Q: The target is acyl carrier protein from Marinoscillum sp.

Target sequence: MITTAEIESLIKEMISKETGIRLTDMSSQSSFHQLGLDSVNSLFLLGDLEDALNLDIDPLSLYDNPTIESFSAYINDLQNARI

Starting minibinder: SMSLEELRAMYEMFLSMSQEELEEYVEENASPGVLEIKRVAQRYLENLEISSEDFEAEIRRLMREHPEEVEAEEALVMLYLARIMQERREKRRQ

In silico complex, binder last:
Amino acid sequence: MITTAEIESLIKEMISKETGIRLTDMSSQSSFHQLGLDSVNSLFLLGDLEDALNLDIDPLSLYDNPTIESFSAYINDLQNARI
Amino acid sequence: SMSLEELRAMYEMFLSMSQEELEEYVEENASPGVLEIKRVAQRYLENLEISSEDFEAEIRRLMREHPEEVEAEEALVMLYLARIMQERREKRRQ
């Protein structure tokens, strides 16, 4: 189990690998769309998170939680709900 | 583009479908480029030896080859791929 801040860092690293955007150029308040991720690339990021954290993540949660900080908080809540 | 409400309704419809029904829905409604994406995703679901990295690379290649079709059908592509990826995770757990 990792913290929300660690989840944010993991997401930023994945986006940086995908887009080339430097970690220092990302805000946690940035939306995935603003960072240049389309729905399919965001879905692949979600799949990587599922694998890294051993979670099942509703793909529509990306639309409900479209920023790095909101999605990270959502993922943290998912972690805390499982046994 | 599709609203979140429309996307959610479409997603719930897909969840109610069997895999066979979903495959038929995509076959009847998708453009040729998106149908190629469907075939790649179906191979990924059926062949557990294909890595997620290879799958993702092939999907990205097809998206680059059919950019207008994928953009026009983005919701269909996203929801179909999400369903396939979820089903594949379930198969790997068995």

A: All structures and binding changes here are computed predictions, unconfirmed by measurement.

Q: The first mutant has tryptophan in place of Leu4 and phenylalanine in place of Tyr11, both in binder helix 1. Leu4 rests on target Tyr63, and Tyr11 on target Pro59 and Leu60. Is it a weaker or stronger partner?

A: Weaker, the prediction says, so the starting design remains the baseline. Trp4 keeps the Tyr63 contact, Phe11 trades target Pro59 for Tyr63, and binder Leu7 loses target Leu60. The rearranged packing may fit less well, but neither substitution can be blamed alone.

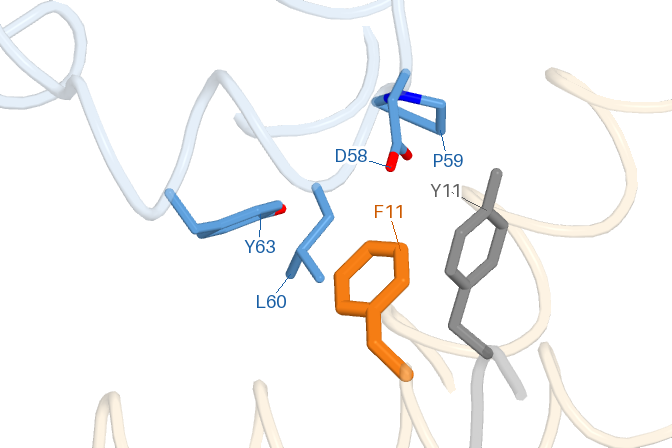
Phenylalanine (orange) in place of Tyr11 (gray), with target Asp58, Pro59, Leu60 and Tyr63 (blue). In every panel, a dashed line is a polar contact in that particular model; the description keeps to bonds found in a majority of the models.

Q: Take asparagine in place of Leu4 and phenylalanine in place of Ala82. Leu4 touches target Tyr63, while Ala82, in helix 5, meets target Leu43 and Pro59. Is this a stronger binder than the baseline?

A: No, it is predicted to be weaker and is dropped. Phe82 adds target Leu46 and Glu50, but Asn4 only grazes Tyr63, and binder Arg93 loses its salt bridge to target Asp56. Lost nonpolar packing, added bulk or both could be responsible.

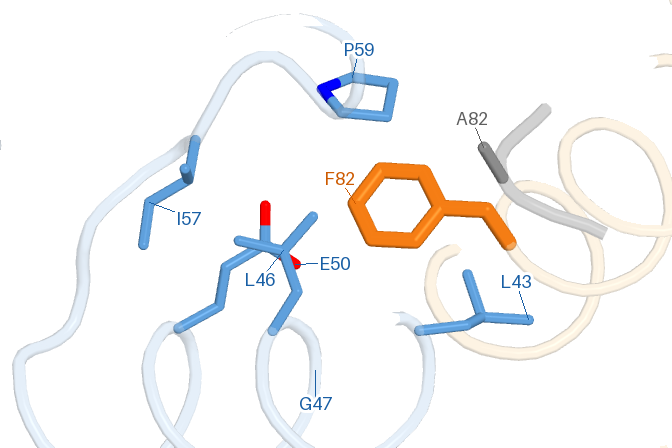
Phenylalanine in place of Ala82, with target Leu43, Leu46, Glu50 and Pro59.

Q: What about lysine in place of Tyr11, whose ring lies against target Pro59 and Leu60? Does that mutant retain less affinity?

A: No, it is predicted to hold more, and becomes the baseline. Lys11 still touches Leu60 and forms a salt bridge with target Asp58. Lysine probably suits this spot because its carbon chain can cover a nonpolar surface while its positive tip reaches the neighbouring acid.

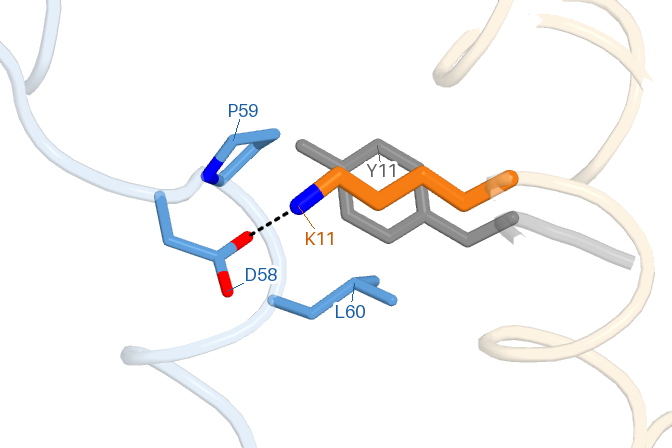
Lysine in place of Tyr11, with target Asp58, Pro59 and Leu60.

Q: Next is tyrosine in place of both Met63, which touches target Val40 from helix 4, and Arg93, which pairs with target Asp56 from helix 5. Weaker or stronger?

A: Apparently neither, as modelled, so the baseline stands. Tyr63 of the binder keeps the Val40 contact, while Tyr93 gives up the salt bridge and just brushes target Asn54. That bridge may be dispensable, though packing changes elsewhere could mask its loss.

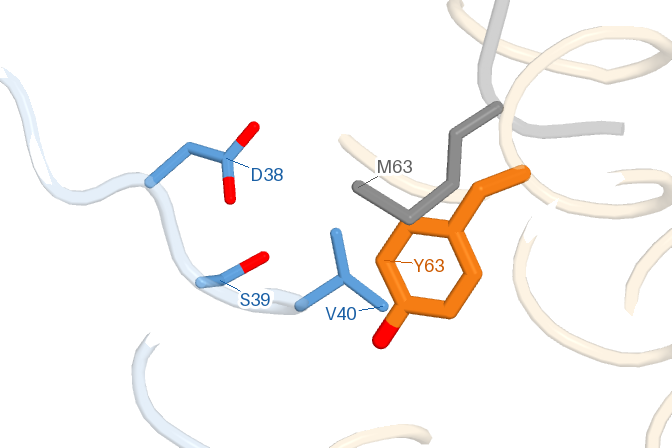
Tyrosine in place of Met63, with target Asp38, Ser39 and Val40.

Q: Consider aspartate in place of Leu7, glutamine in place of Lys11 and aspartate in place of Glu56. Leu7 contacts target Leu60 and Tyr63, and Lys11 target Asp58 and Leu60. Glu56, in helix 4, lies on target Phe44 near Asp48. Does this bind more strongly?

A: No, predicted binding is far weaker, and the mutant is discarded. The binder shifts, Asp7 has no lasting contact, and Gln11 touches target Tyr63 instead of bridging to Asp58. Asp56 stays on Phe44. Stripping helix 1 of both a hydrophobic contact and a positive charge plausibly hurts, although the substitutions cannot be separated.

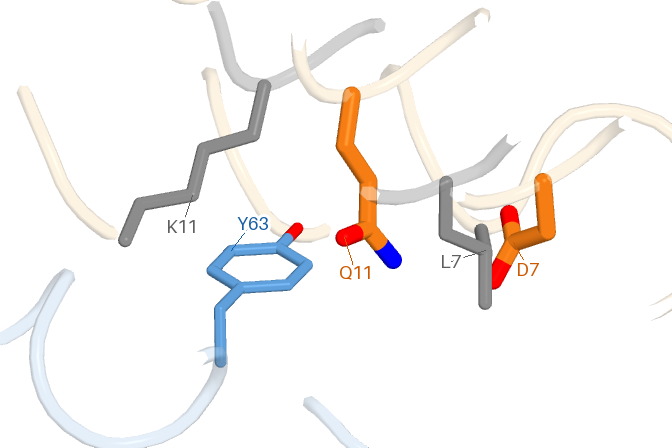
Glutamine in place of Lys11 and aspartate in place of Leu7, with target Tyr63 and the old binder overlaid on the new pose.

Q: With only methionine in place of Leu7, beside target Leu60 and Tyr63, does the binder retain less affinity?

A: No, computed affinity is about the same, and leucine stays. Met7 touches both residues, suggesting that a flexible nonpolar chain of similar size can do the same job.

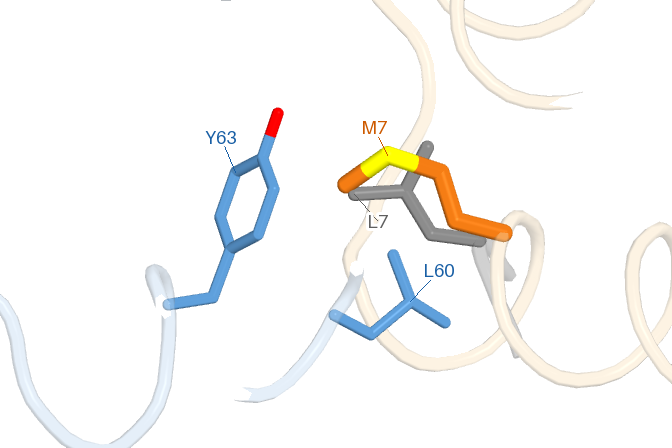
Methionine in place of Leu7, with target Leu60 and Tyr63.

Q: And tyrosine in place of Leu7, against those same two target residues? Is that a weaker or stronger partner?

A: Far weaker in the prediction, so it is not kept. Tyr7 preserves both contacts and even hydrogen-bonds to target Tyr63, while binder Arg93 loses target Asp56. These contacts hardly explain so large a drop; the rigid ring may be awkward to accommodate.

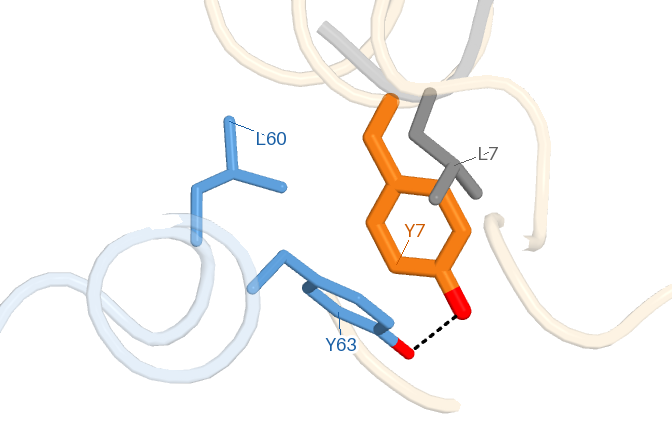
Tyrosine in place of Leu7, with target Leu60 and Tyr63.

Q: Now valine in place of Phe55 and isoleucine in place of Met85. Phe55 skims target Phe44 from helix 4, and Met85 covers target Leu43 and Phe44 from helix 5. Is this stronger than the baseline?

A: No, it is modelled as weaker and set aside. Val55 meets Phe44 and Ile85 keeps both partners, but binder Arg60 loses target Phe44 and its salt bridge to Glu18. Both new residues branch near the backbone, which helices tend to disfavor, so either might unsettle this region.

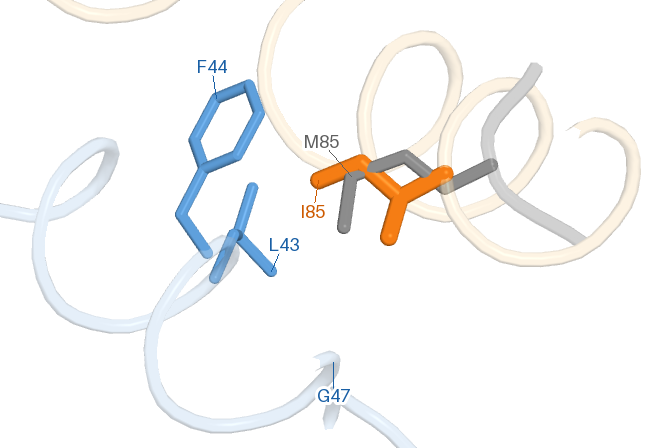
Isoleucine in place of Met85, with target Leu43, Phe44 and Gly47.

Q: Binder Leu81, in helix 5, sits against target Val40. Does phenylalanine in place of Leu81 leave less affinity?

A: Yes, much less is predicted, and leucine remains. Phe81 reaches target Phe44 as well as Val40, but binder Arg89 loses its salt bridge to target Asp51. The larger ring may disturb how the helix seats.

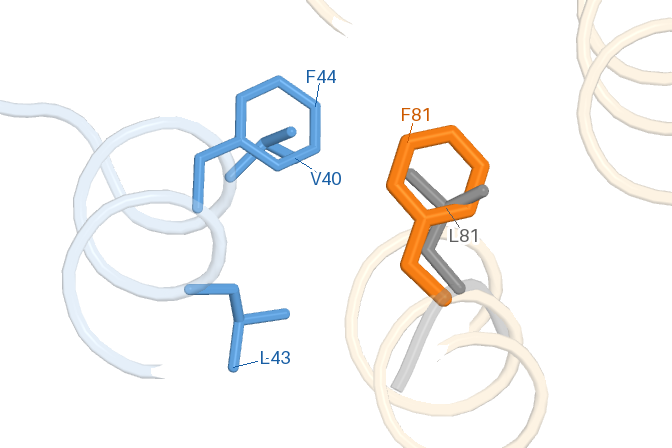
Phenylalanine in place of Leu81, with target Val40, Leu43 and Phe44.

Q: Another mutant has arginine in place of Glu56 and phenylalanine in place of Met78. Glu56 touches target Phe44 near the similarly charged Asp48, and Met78, in helix 5, touches target Ser39 and Tyr63. Weaker or stronger?

A: Stronger, by prediction, and both substitutions join Lys11 in the baseline. Arg56 forms a salt bridge with Asp48, stays on Phe44 and hydrogen-bonds to its backbone. Phe78 keeps methionine's partners and adds target Leu43, Pro59 and Leu62. Turning repulsion into attraction and filling a hydrophobic patch could both help, in unknown shares.

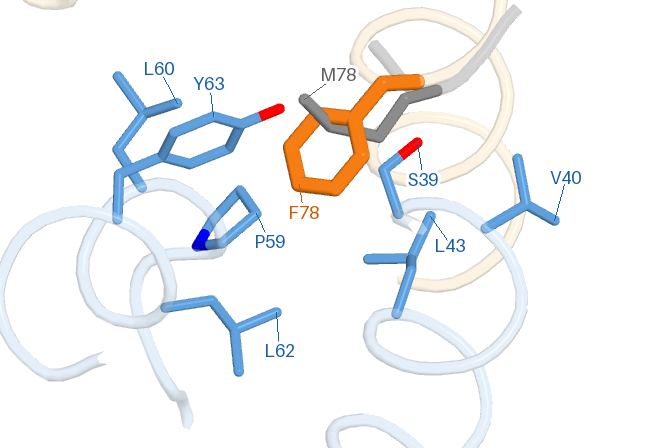
Phenylalanine in place of Met78, with target Ser39, Leu43, Pro59, Leu62 and Tyr63.

Q: Does valine in place of Ala82, which nestles against target Leu43 and Pro59, make a stronger binder?

A: No, a far weaker one is expected, so alanine stays. Val82 has the same partners, but binder Phe78 loses target Leu62 and binder Arg89 loses target Asp51. A branched side chain may prop the surfaces apart. The earlier Phe82 mutant is also consistent with a preference for alanine.

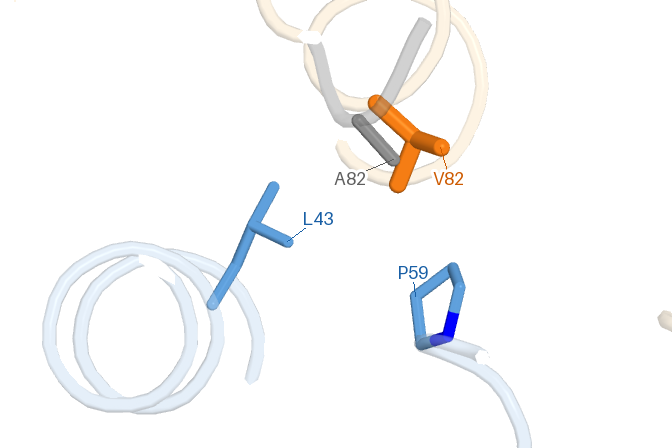
Valine in place of Ala82, with target Leu43 and Pro59.

Q: Suppose there is methionine in place of Leu7, arginine in place of Ser52 and glutamine in place of Met85. Leu7 touches target Leu60 and Tyr63, Ser52 in helix 4 has no stable partner, and Met85 touches target Leu43 and Phe44. Is less affinity retained?

A: No, the computed affinity rises, and all three enter the baseline. Met7 keeps leucine's contacts, Arg52 bridges to target Asp48 and Asp51, and Gln85 lies on target Gly47 while hydrogen-bonding to the Leu43 backbone. The new polar contacts may explain the gain, but this mutant cannot show which matters.

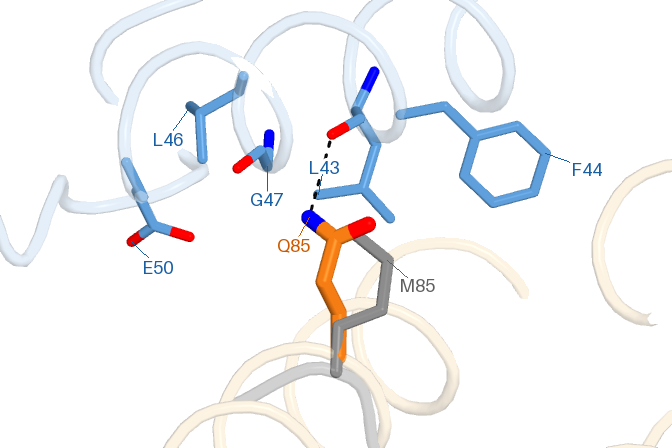
Glutamine in place of Met85, with target Leu43, Phe44 and Gly47.

Q: Alanine in place of Arg93 removes a side chain paired with target Asp56. Is that partner weaker or stronger?

A: Neither, it appears from the prediction, and the baseline is unchanged. Ala93 makes no persistent contact. The bridge again seems dispensable, perhaps offset by a new one between binder Arg8 and target Asp58.

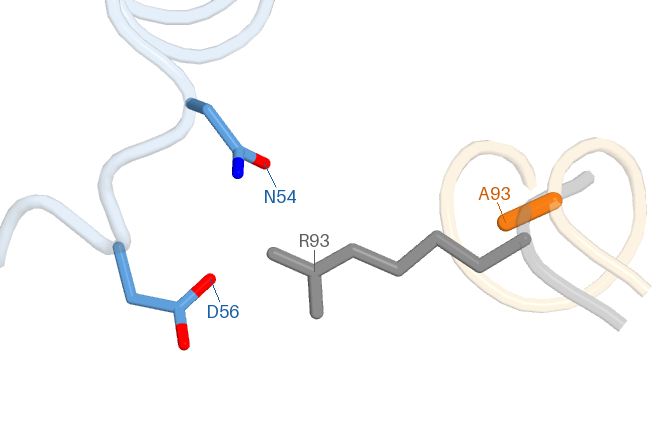
Alanine in place of Arg93, with target Asn54 and Asp56.

Q: How about methionine in place of Arg56, with glutamate in place of both Gln85 and Arg89? Arg56 engages target Phe44 and Asp48, and Gln85 target Leu43 and Gly47. Arg89 bridges to target Asp51 and Asp56 and hydrogen-bonds to Glu50, Asn54 and Leu55. Is binding stronger?

A: No, it is computed to be far weaker, and none is kept. The binder changes position, Met56 holds only Phe44, and neither glutamate finds a stable partner. Losing positive charges while adding negative ones probably sets up repulsion with this acidic surface.

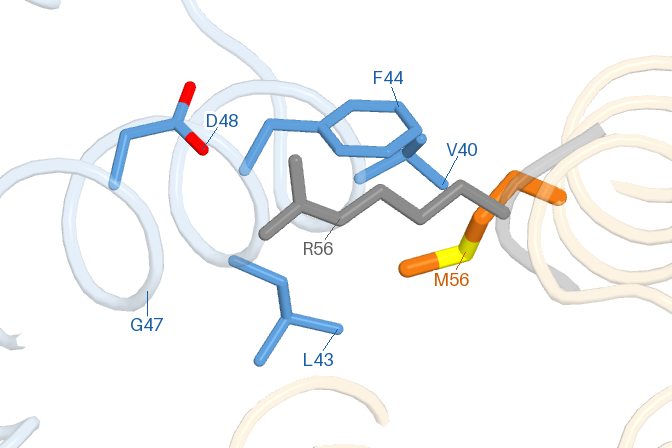
Methionine in place of Arg56, with target Phe44, Gly47 and Asp48.

Q: With just tryptophan in place of Arg56, the partner of target Phe44 and Asp48, does the mutant retain less affinity?

A: Yes, far less in the model, so arginine stays. Trp56 spreads over target Val40, Leu43 and Phe44, but the salt bridge and backbone hydrogen bond vanish, and binder Ile59 and Arg60 lose Phe44. Extra nonpolar surface seems a poor exchange for those interactions.

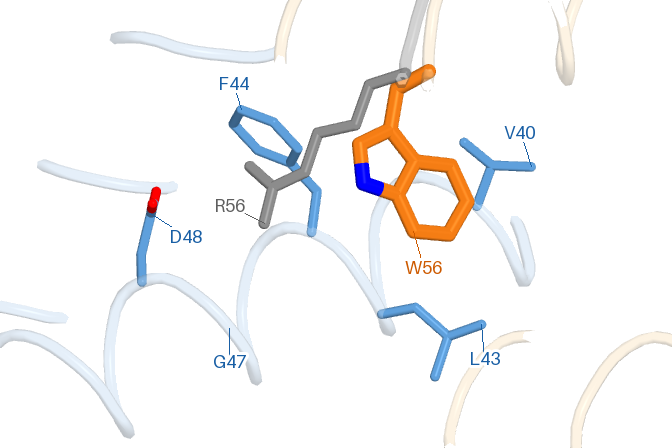
Tryptophan in place of Arg56, with target Val40, Leu43, Phe44 and Asp48.

Q: Take lysine in place of Arg52, tryptophan in place of Arg56 and alanine in place of Leu81. Arg52 pairs with target Asp48 and Asp51, Arg56 with target Phe44 and Asp48, and Leu81 touches target Val40. Weaker or stronger?

A: Far weaker, as predicted, and the baseline holds. No reliable bound arrangement emerges, so new contacts cannot be described. Trp56 is a likely contributor, given its effect alone.

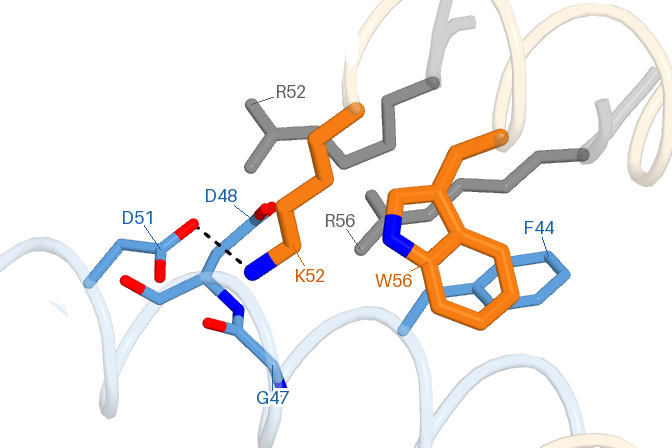
Lysine in place of Arg52 and tryptophan in place of Arg56, with target Phe44, Asp48 and Asp51.

Q: Serine in place of Arg52 restores the original residue where arginine bridges to target Asp48 and Asp51. Is this stronger than the baseline?

A: No, predicted binding is about equivalent, and Arg52 stays. Ser52 has no lasting contact, so those bridges seem to add little. Since Met7 alone also changes little, Gln85 is the likeliest source of their shared gain, though no mutant isolates it.

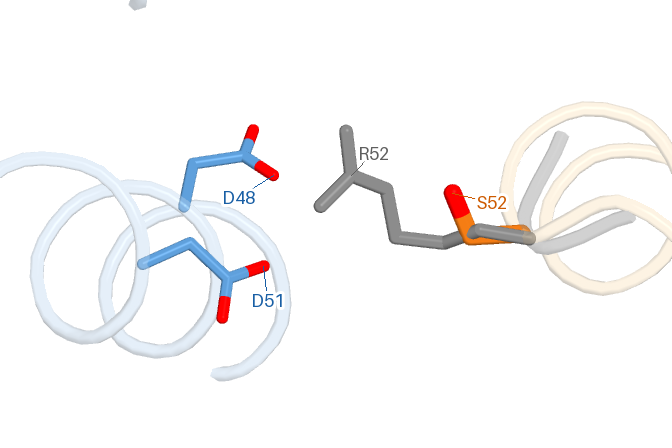
Serine in place of Arg52, with target Asp48 and Asp51.

Q: Which design is best overall?

A: The one carrying Met7, Lys11, Arg52, Arg56, Phe78 and Gln85. It is predicted to bind far better than the start, with a confidently modelled interface.

Final sequence: SMSLEEMRAMKEMFLSMSQEELEEYVEENASPGVLEIKRVAQRYLENLEISREDFRAEIRRLMREHPEEVEAEEALVFLYLARIQQERREKRRQ

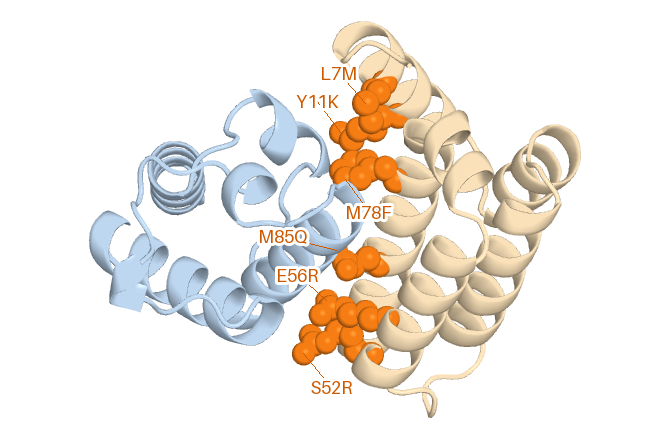
The final complex, with the target pale blue, the binder pale orange and side chains that differ from the start as orange spheres.

Q: What does this target want from a binder?

A: The predictions favor snug nonpolar packing on target Val40, Leu43, Phe44, Pro59, Leu60 and Tyr63, with positive charges facing the surrounding acids. On the binder, that means leucine or methionine at position 7, leucine at 81 and alanine at 82, with Lys11 reaching target Asp58 and Arg56 reaching target Asp48. Binder Phe78, Gln85 and Arg89 supply broad packing, a backbone hydrogen bond and a polar network, respectively, though their support comes from combined substitutions. Arginines at 52 and 93 each appear optional.

The predictions disfavor tyrosine at 7, tryptophan at 56, phenylalanine at 81, valine at 82 and combinations that bring acidic residues to 7, 85 or 89. A side chain that gains contacts can still lower predicted affinity, so its effect on its neighbours deserves equal attention.